# Tuning a minibinder against an Actinomycetota carrier protein

The target is a carrier domain-containing protein from Actinomycetota.

Target sequence: MTDQDKTLAVITQFLTRADKSTDDVSPTTGLYGDGLELDSLEAAELSAMLEDEFGNDPFSSGDELPQTVGDILAFYEVAAPA

Starting binder: SPEILIERRKGERRTVLLRDERGATHLLMYLNPRNFVEVIDDKSDRPPISVLVFRGGVPRELEYFSSPADVIMAVARKRRRVREELEQ

Modelled complex:
Amino acid sequence: MTDQDKTLAVITQFLTRADKSTDDVSPTTGLYGDGLELDSLEAAELSAMLEDEFGNDPFSSGDELPQTVGDILAFYEVAAPA
Amino acid sequence: SPEILIERRKGERRTVLLRDERGATHLLMYLNPRNFVEVIDDKSDRPPISVLVFRGGVPRELEYFSSPADVIMAVARKRRRVREELEQ
């Protein structure tokens, strides 16, 4: 299982728990607004799940907030080709 | 009594999502039993979102937010800071 596959599995597990569609998950999918439509608690929960699995999380580690699924994938050293 | 919606554990870390008797949603993100961050979303409040940091079982920080984007970054950074302090 690749690092990208592992990261996508965590995101998919979260989306399934949150009763959100997993059909349109791609590197260009936005995390907020028209994309996954995460609210504050959902994003915080996803952040905690990623940190629990990998030991760090992209929401705390840089100067910029991740905006897309691809941003999360890139943080974990996984190329996010379309 | 509060209704627990999700409880998830990984080692000493625990994540709990619950709804209190007033209908407000609480997300509790434990680094260990006495050091955690709590986010409360009470849609009847203004501002609706409060973030608390507990150290040694005691609330040390309370901050209020109206914007979801600001909350996400603040929560993640508070968790990271608490984790780093515990590792020292």

All structures and outcomes here are computed, so every ranking reflects a prediction rather than a measurement.

## 1. R13K

R13K ranks about the same as the starting design, which remains the current lead. In the binder's second strand, Arg13 forms salt bridges with the target's Glu51 and Asp52. Lysine reaches only Asp52, but keeping a positive charge beside this acidic patch appears to be enough.

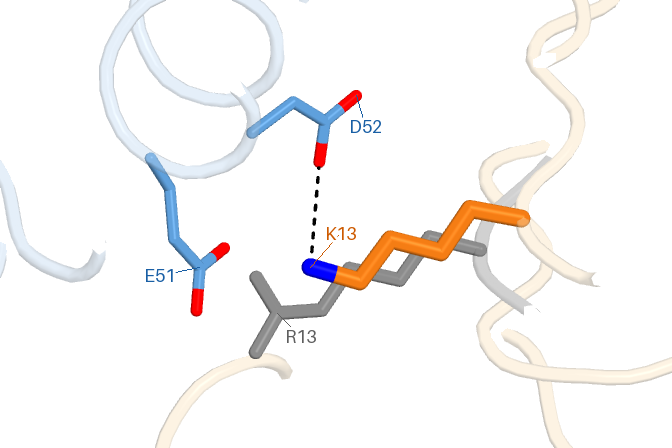
R13K, with the old side chain in gray, the new one in orange, and the target's Glu51 and Asp52 in blue. Each close-up shows one of several predicted models, with close polar atoms joined by dashes; the text follows the consensus of the predictions, so the two can differ.

## 2. R79E

R79E is predicted to weaken binding sharply. Arg79, on the binder's helix, pairs with the target's Glu51, and with glutamate there the binder cannot be placed on the target with confidence. The likely cause is repulsion between the new negative charge and an already acidic surface.

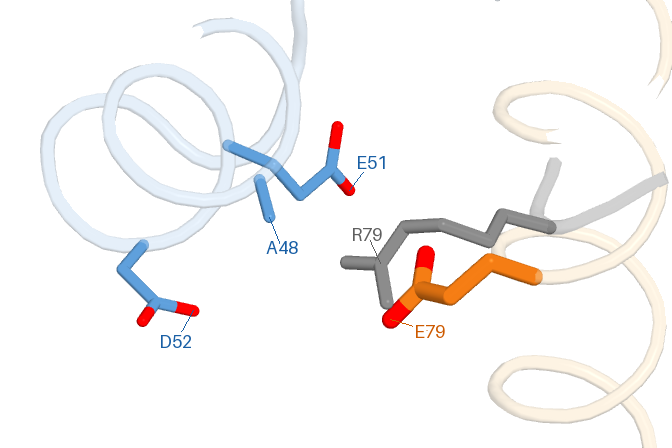
R79E beside the target's Ala48, Glu51 and Asp52.

## 3. R77K

The R77K mutant ranks level with the current lead and is set aside. Arg77 on the binder's helix only grazes the target's Ser60 and Gly62, while lysine rests against Ser60. The charge is conserved, and the closer contact brings no evident gain.

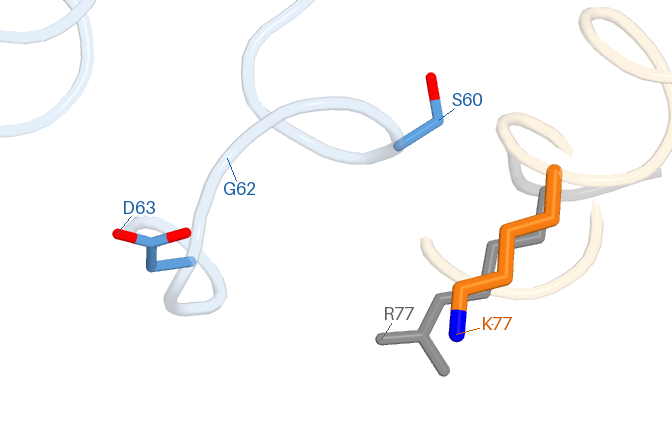
R77K near the target's Ser60, Gly62 and Asp63.

## 4. R79Y

R79Y leaves predicted binding essentially unchanged, so Arg79 stays. Tyrosine gives up the salt bridge to the target's Glu51, but lies against Ala48, Glu51 and Asp52 and hydrogen bonds to Asp52. These contacts may repay the loss, which suggests that glutamate's trouble here went beyond a missing salt bridge.

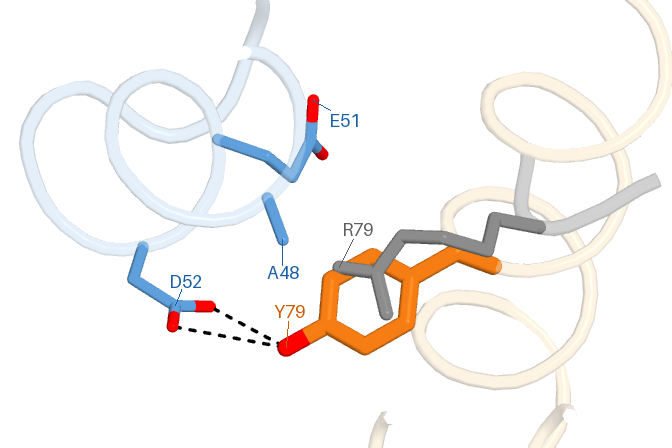
R79Y with the target's Ala48, Glu51 and Asp52.

## 5. I49Y

I49Y ranks far better and becomes the current lead. Ile49, in the binder's fifth strand, sits against the target's Ser40. Tyrosine keeps that contact and adds a hydrogen bond, and its broad aromatic ring probably covers the spot better than a branched side chain does.

Elsewhere, the binder's Ile72 also meets Ser40, and its Arg8 switches salt bridge partners from the target's Glu45 to Asp52. This mutant alone cannot show which contact matters most.

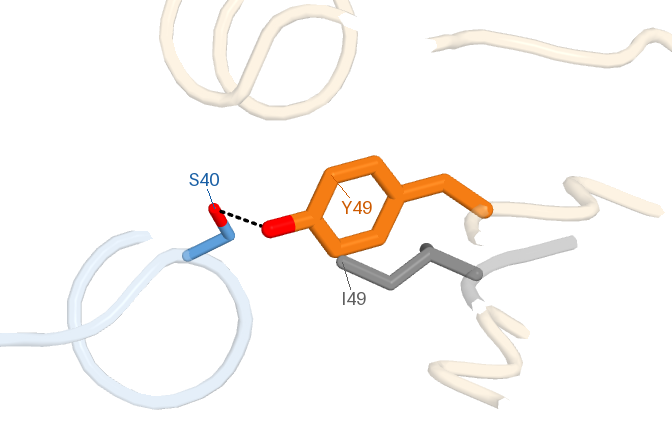
I49Y next to the target's Ser40.

## 6. I72A

I72A is a poorer predicted binder than the current lead. From the binder's helix, Ile72 spans the target's Ser40, Ala43, Phe59 and Leu65. Alanine reaches only Ala43 and Phe59, and the binder's Tyr49 loses its hydrogen bond. This largely hydrophobic patch seems to need more than a methyl group to cover it.

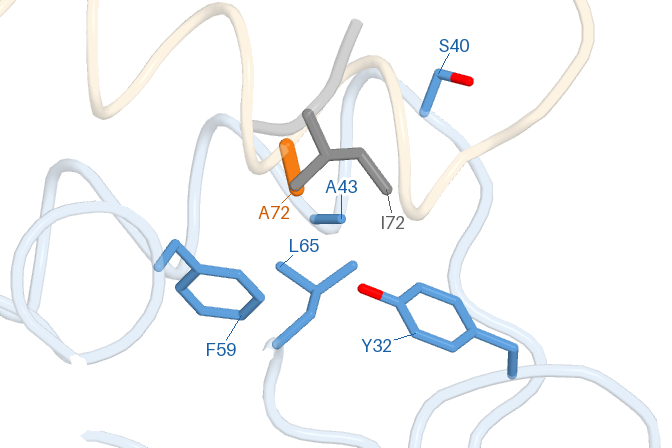
I72A among the target's Tyr32, Ser40, Ala43, Phe59 and Leu65.

## 7. L17V

With L17V the ranking hardly moves, and the swap is not kept. Leu17, in the binder's second strand, brushes the target's Leu41, while valine makes similarly faint contact with Glu45. There is apparently little here for a shorter side chain to lose.

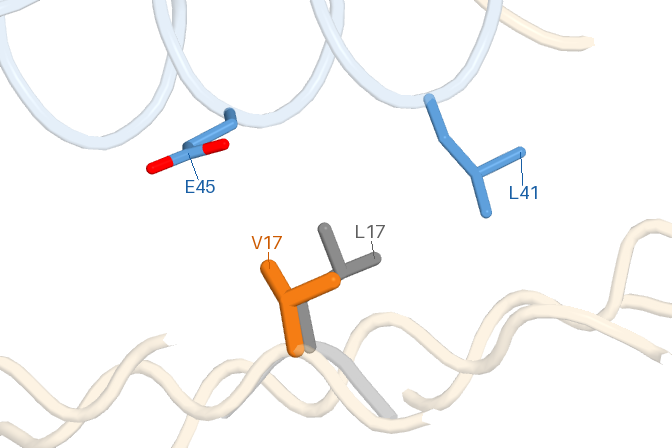
L17V near the target's Leu41 and Glu45.

## 8. A76I

A76I is expected to be a much weaker binder. Ala76, on the binder's helix, nestles against the target's Phe59 and Ser60. Isoleucine also reaches Ser47, but the binder's Arg80 stops resting on Ser60, its Tyr49 loses the hydrogen bond, and its Asp41 ends up near the like-charged Asp39 of the target. The added bulk probably forces the partners into a less comfortable fit.

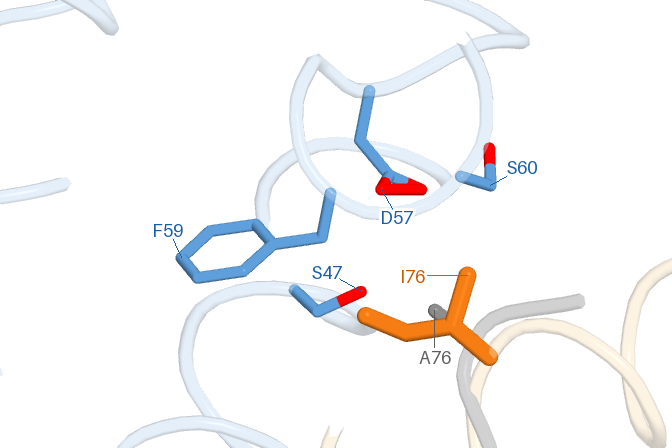
A76I with the target's Ser47, Asp57, Phe59 and Ser60.

## 9. A76V

A76V ranks worse than the current lead. Valine touches the target's Phe59 and Ser60 just as alanine does, but the binder's Ile72 comes off Phe59 and the Tyr49 hydrogen bond disappears again. Even a small branched side chain seems to crowd this site, though at less cost than isoleucine.

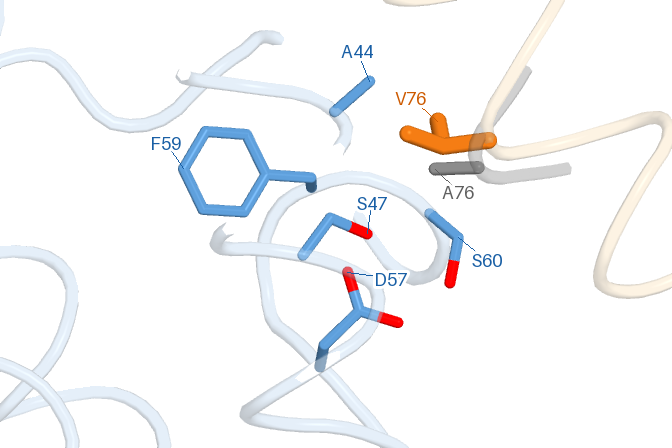
A76V among the target's Ala44, Ser47, Asp57, Phe59 and Ser60.

## 10. A76R

The A76R mutant ranks far worse. Alanine's close fit against the target's Phe59 and Ser60 gives way to a complex too uncertain to read contacts from. Arginine might seem to suit an acidic target, but there is presumably no room for it here.

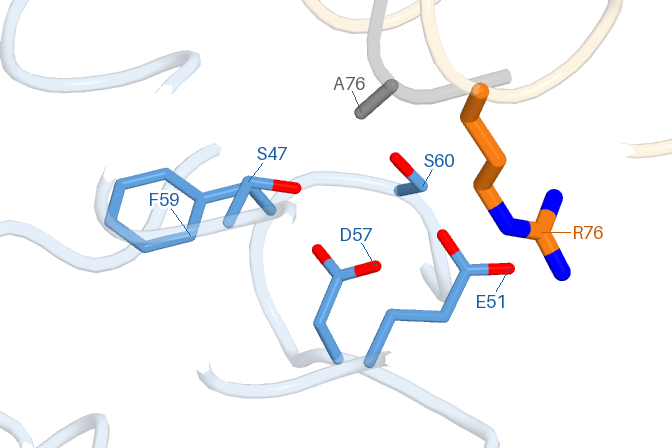
A76R beside the target's Ser47, Glu51, Asp57, Phe59 and Ser60.

## 11. A76G

A76G is predicted to weaken binding greatly, so Ala76 stays. Glycine loses the target's Phe59 and only skims Ser60. The binder also loses Tyr49's hydrogen bond and Arg79's salt bridge to the target's Asp52. Removing the methyl group probably leaves a gap and may loosen the helix, making alanine the best fit among the sizes tried.

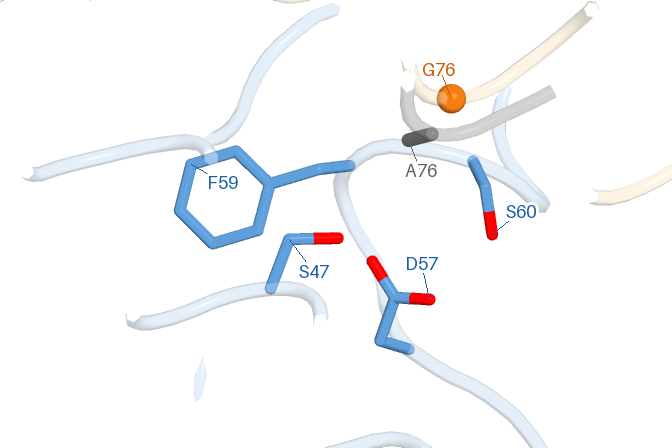
A76G with the target's Ser47, Asp57, Phe59 and Ser60.

## 12. I6R

I6R is predicted to strengthen binding, and it joins I49Y in the current lead. Ile6, in the binder's first strand, leans on the target's Arg17. Arginine instead lies along Ala18 and Glu45, forming a salt bridge with the latter, while the binder's Glu7 gains a backbone hydrogen bond to the target's Arg17. A long, positive side chain likely helps by pairing with an acid that isoleucine cannot use.

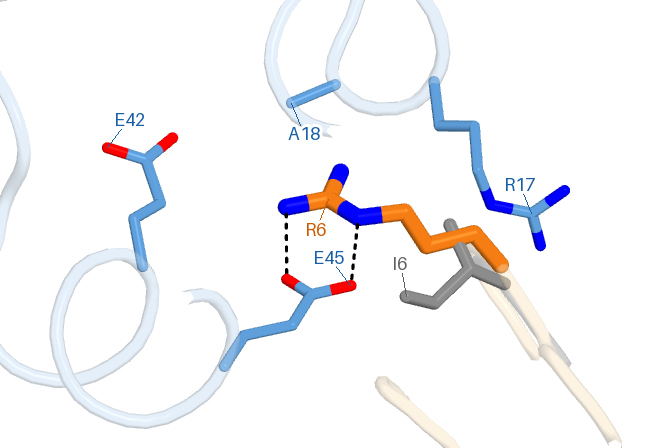
I6R near the target's Arg17, Ala18, Glu42 and Glu45.

## 13. M73I

M73I ranks on a par with the current lead and is not carried forward. At this position on the binder's helix, methionine and isoleucine both contact the target's Leu65. The binder's Arg77 loses a hydrogen bond to the backbone of the target's Gly62, at no apparent cost.

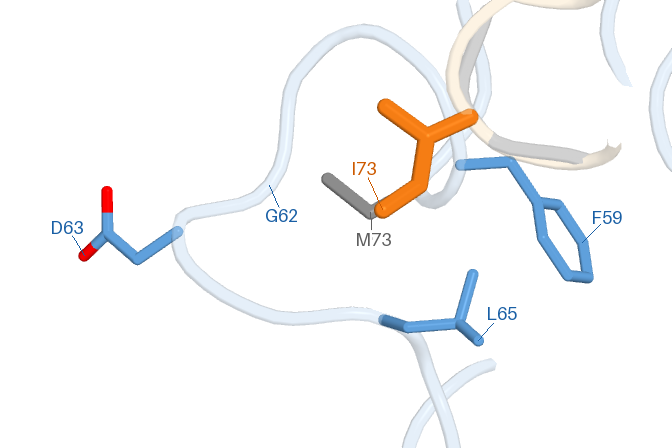
M73I beside the target's Phe59, Gly62, Asp63 and Leu65.

## 14. M73R

Predicted binding holds steady with M73R, and Met73 is retained. Arginine also rests on the target's Leu65, plausibly through the hydrocarbon stretch of its side chain. Quite different residues can evidently supply this contact.

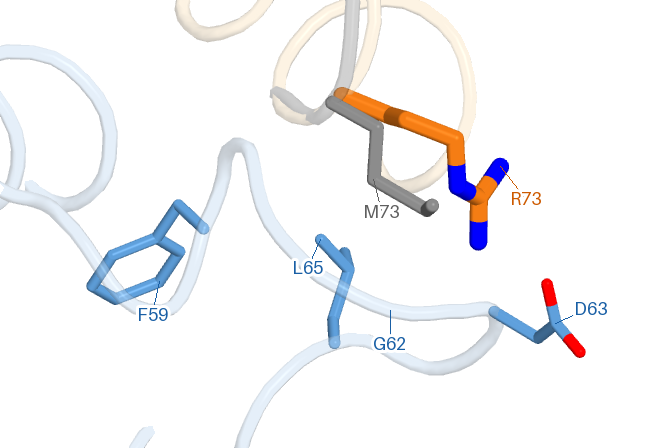
M73R with the target's Phe59, Gly62, Asp63 and Leu65.

## 15. T25N

T25N ranks neither better nor worse, leaving the current lead in place. Thr25, in the binder's third strand, sits against the target's Leu41, which asparagine scarcely reaches. Other binder residues, including Leu27 and Val39, also cover Leu41 and may make the loss easy to absorb.

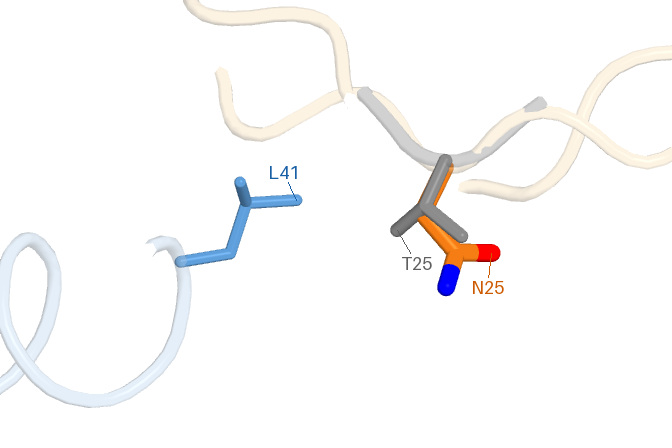
T25N next to the target's Leu41.

## 16. Y49F

Y49F is expected to bind about as well as the current lead, which keeps Tyr49. Phenylalanine still lies against the target's Ser40 but has no hydroxyl for a hydrogen bond. The earlier gain from I49Y therefore probably owes more to the aromatic ring than to that bond.

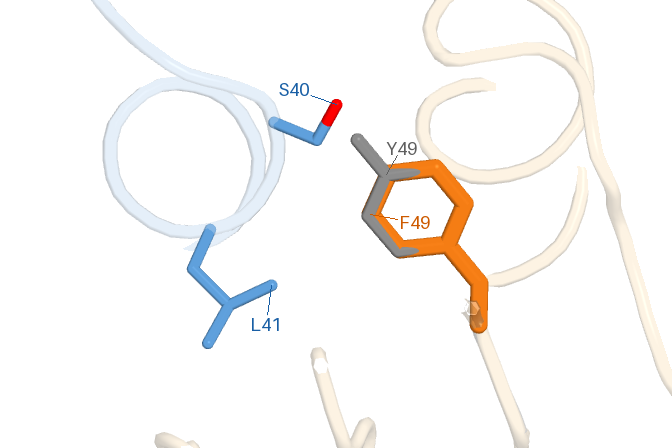
Y49F near the target's Ser40 and Leu41.

## 17. V75A

V75A is a better predicted binder and becomes the current lead. On the binder's helix, valine and alanine alike make only glancing contact with the target's Ala44, so the local contacts do not explain the gain.

Farther away, the binder's Arg6 gains a salt bridge to the target's Glu42, and its Leu17 settles onto the target's Leu41, while its Arg13 and Met29 lose contacts. The smaller side chain may let the binder seat itself a little differently.

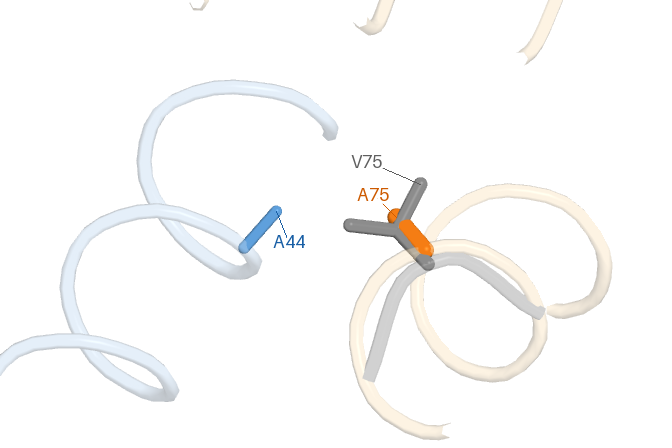
V75A beside the target's Ala44.

## 18. R83K

R83K makes no real difference to the ranking and is not adopted. From the binder's helix, both arginine and lysine lie against the target's Glu51, form a salt bridge with it, and hydrogen bond to the backbone of Gly55. The binder's Arg13 also regains its bridge to Glu51. Either positive side chain seems able to do this job.

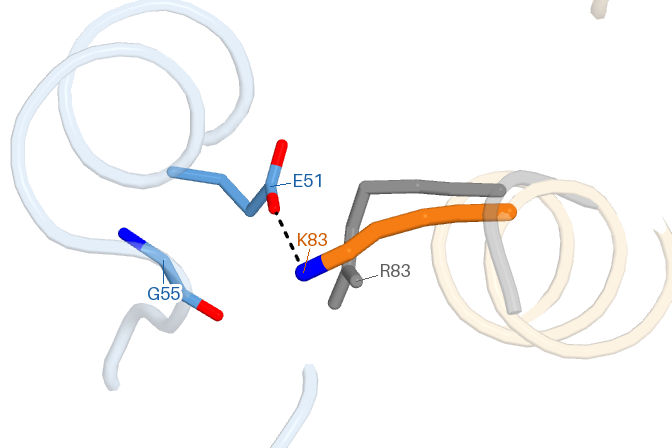
R83K with the target's Glu51 and Gly55.

## The final design and what the target favors

The best design overall is I6R+I49Y+V75A, which ranks far better than the start and has a confidently predicted interface.

Final binder: SPEILRERRKGERRTVLLRDERGATHLLMYLNPRNFVEVIDDKSDRPPYSVLVFRGGVPRELEYFSSPADVIMAAARKRRRVREELEQ

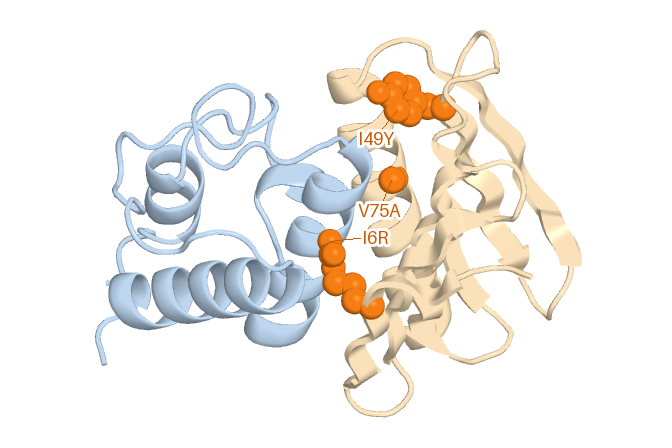
The whole final complex, with the target in pale blue, the binder in pale orange, and side chains that differ from the start as orange spheres.

The predictions favor a closely fitted binder helix against the target's Phe59 and Ser60. Binder position 72 does better with a substantial hydrophobic side chain such as isoleucine, while position 76 prefers alanine to glycine and to every larger residue tried. Alanine also outranks valine at 75. On the binder's strands, an aromatic ring at 49 suits the target's Ser40, with or without a hydroxyl, and Leu27 and its neighbors cover the target's Leu41.

Around this core, the predictions favor positive side chains facing the target's acids: the binder's Arg6 toward Glu42 and Glu45, and its Arg13, Arg79 and Arg83 toward the Glu51 and Asp52 patch. There is some freedom here, since lysine serves at 13 or 83 and tyrosine at 79. The swaps to avoid are a negative charge at 79, trimming 72 to alanine, and either crowding or emptying the space at 76.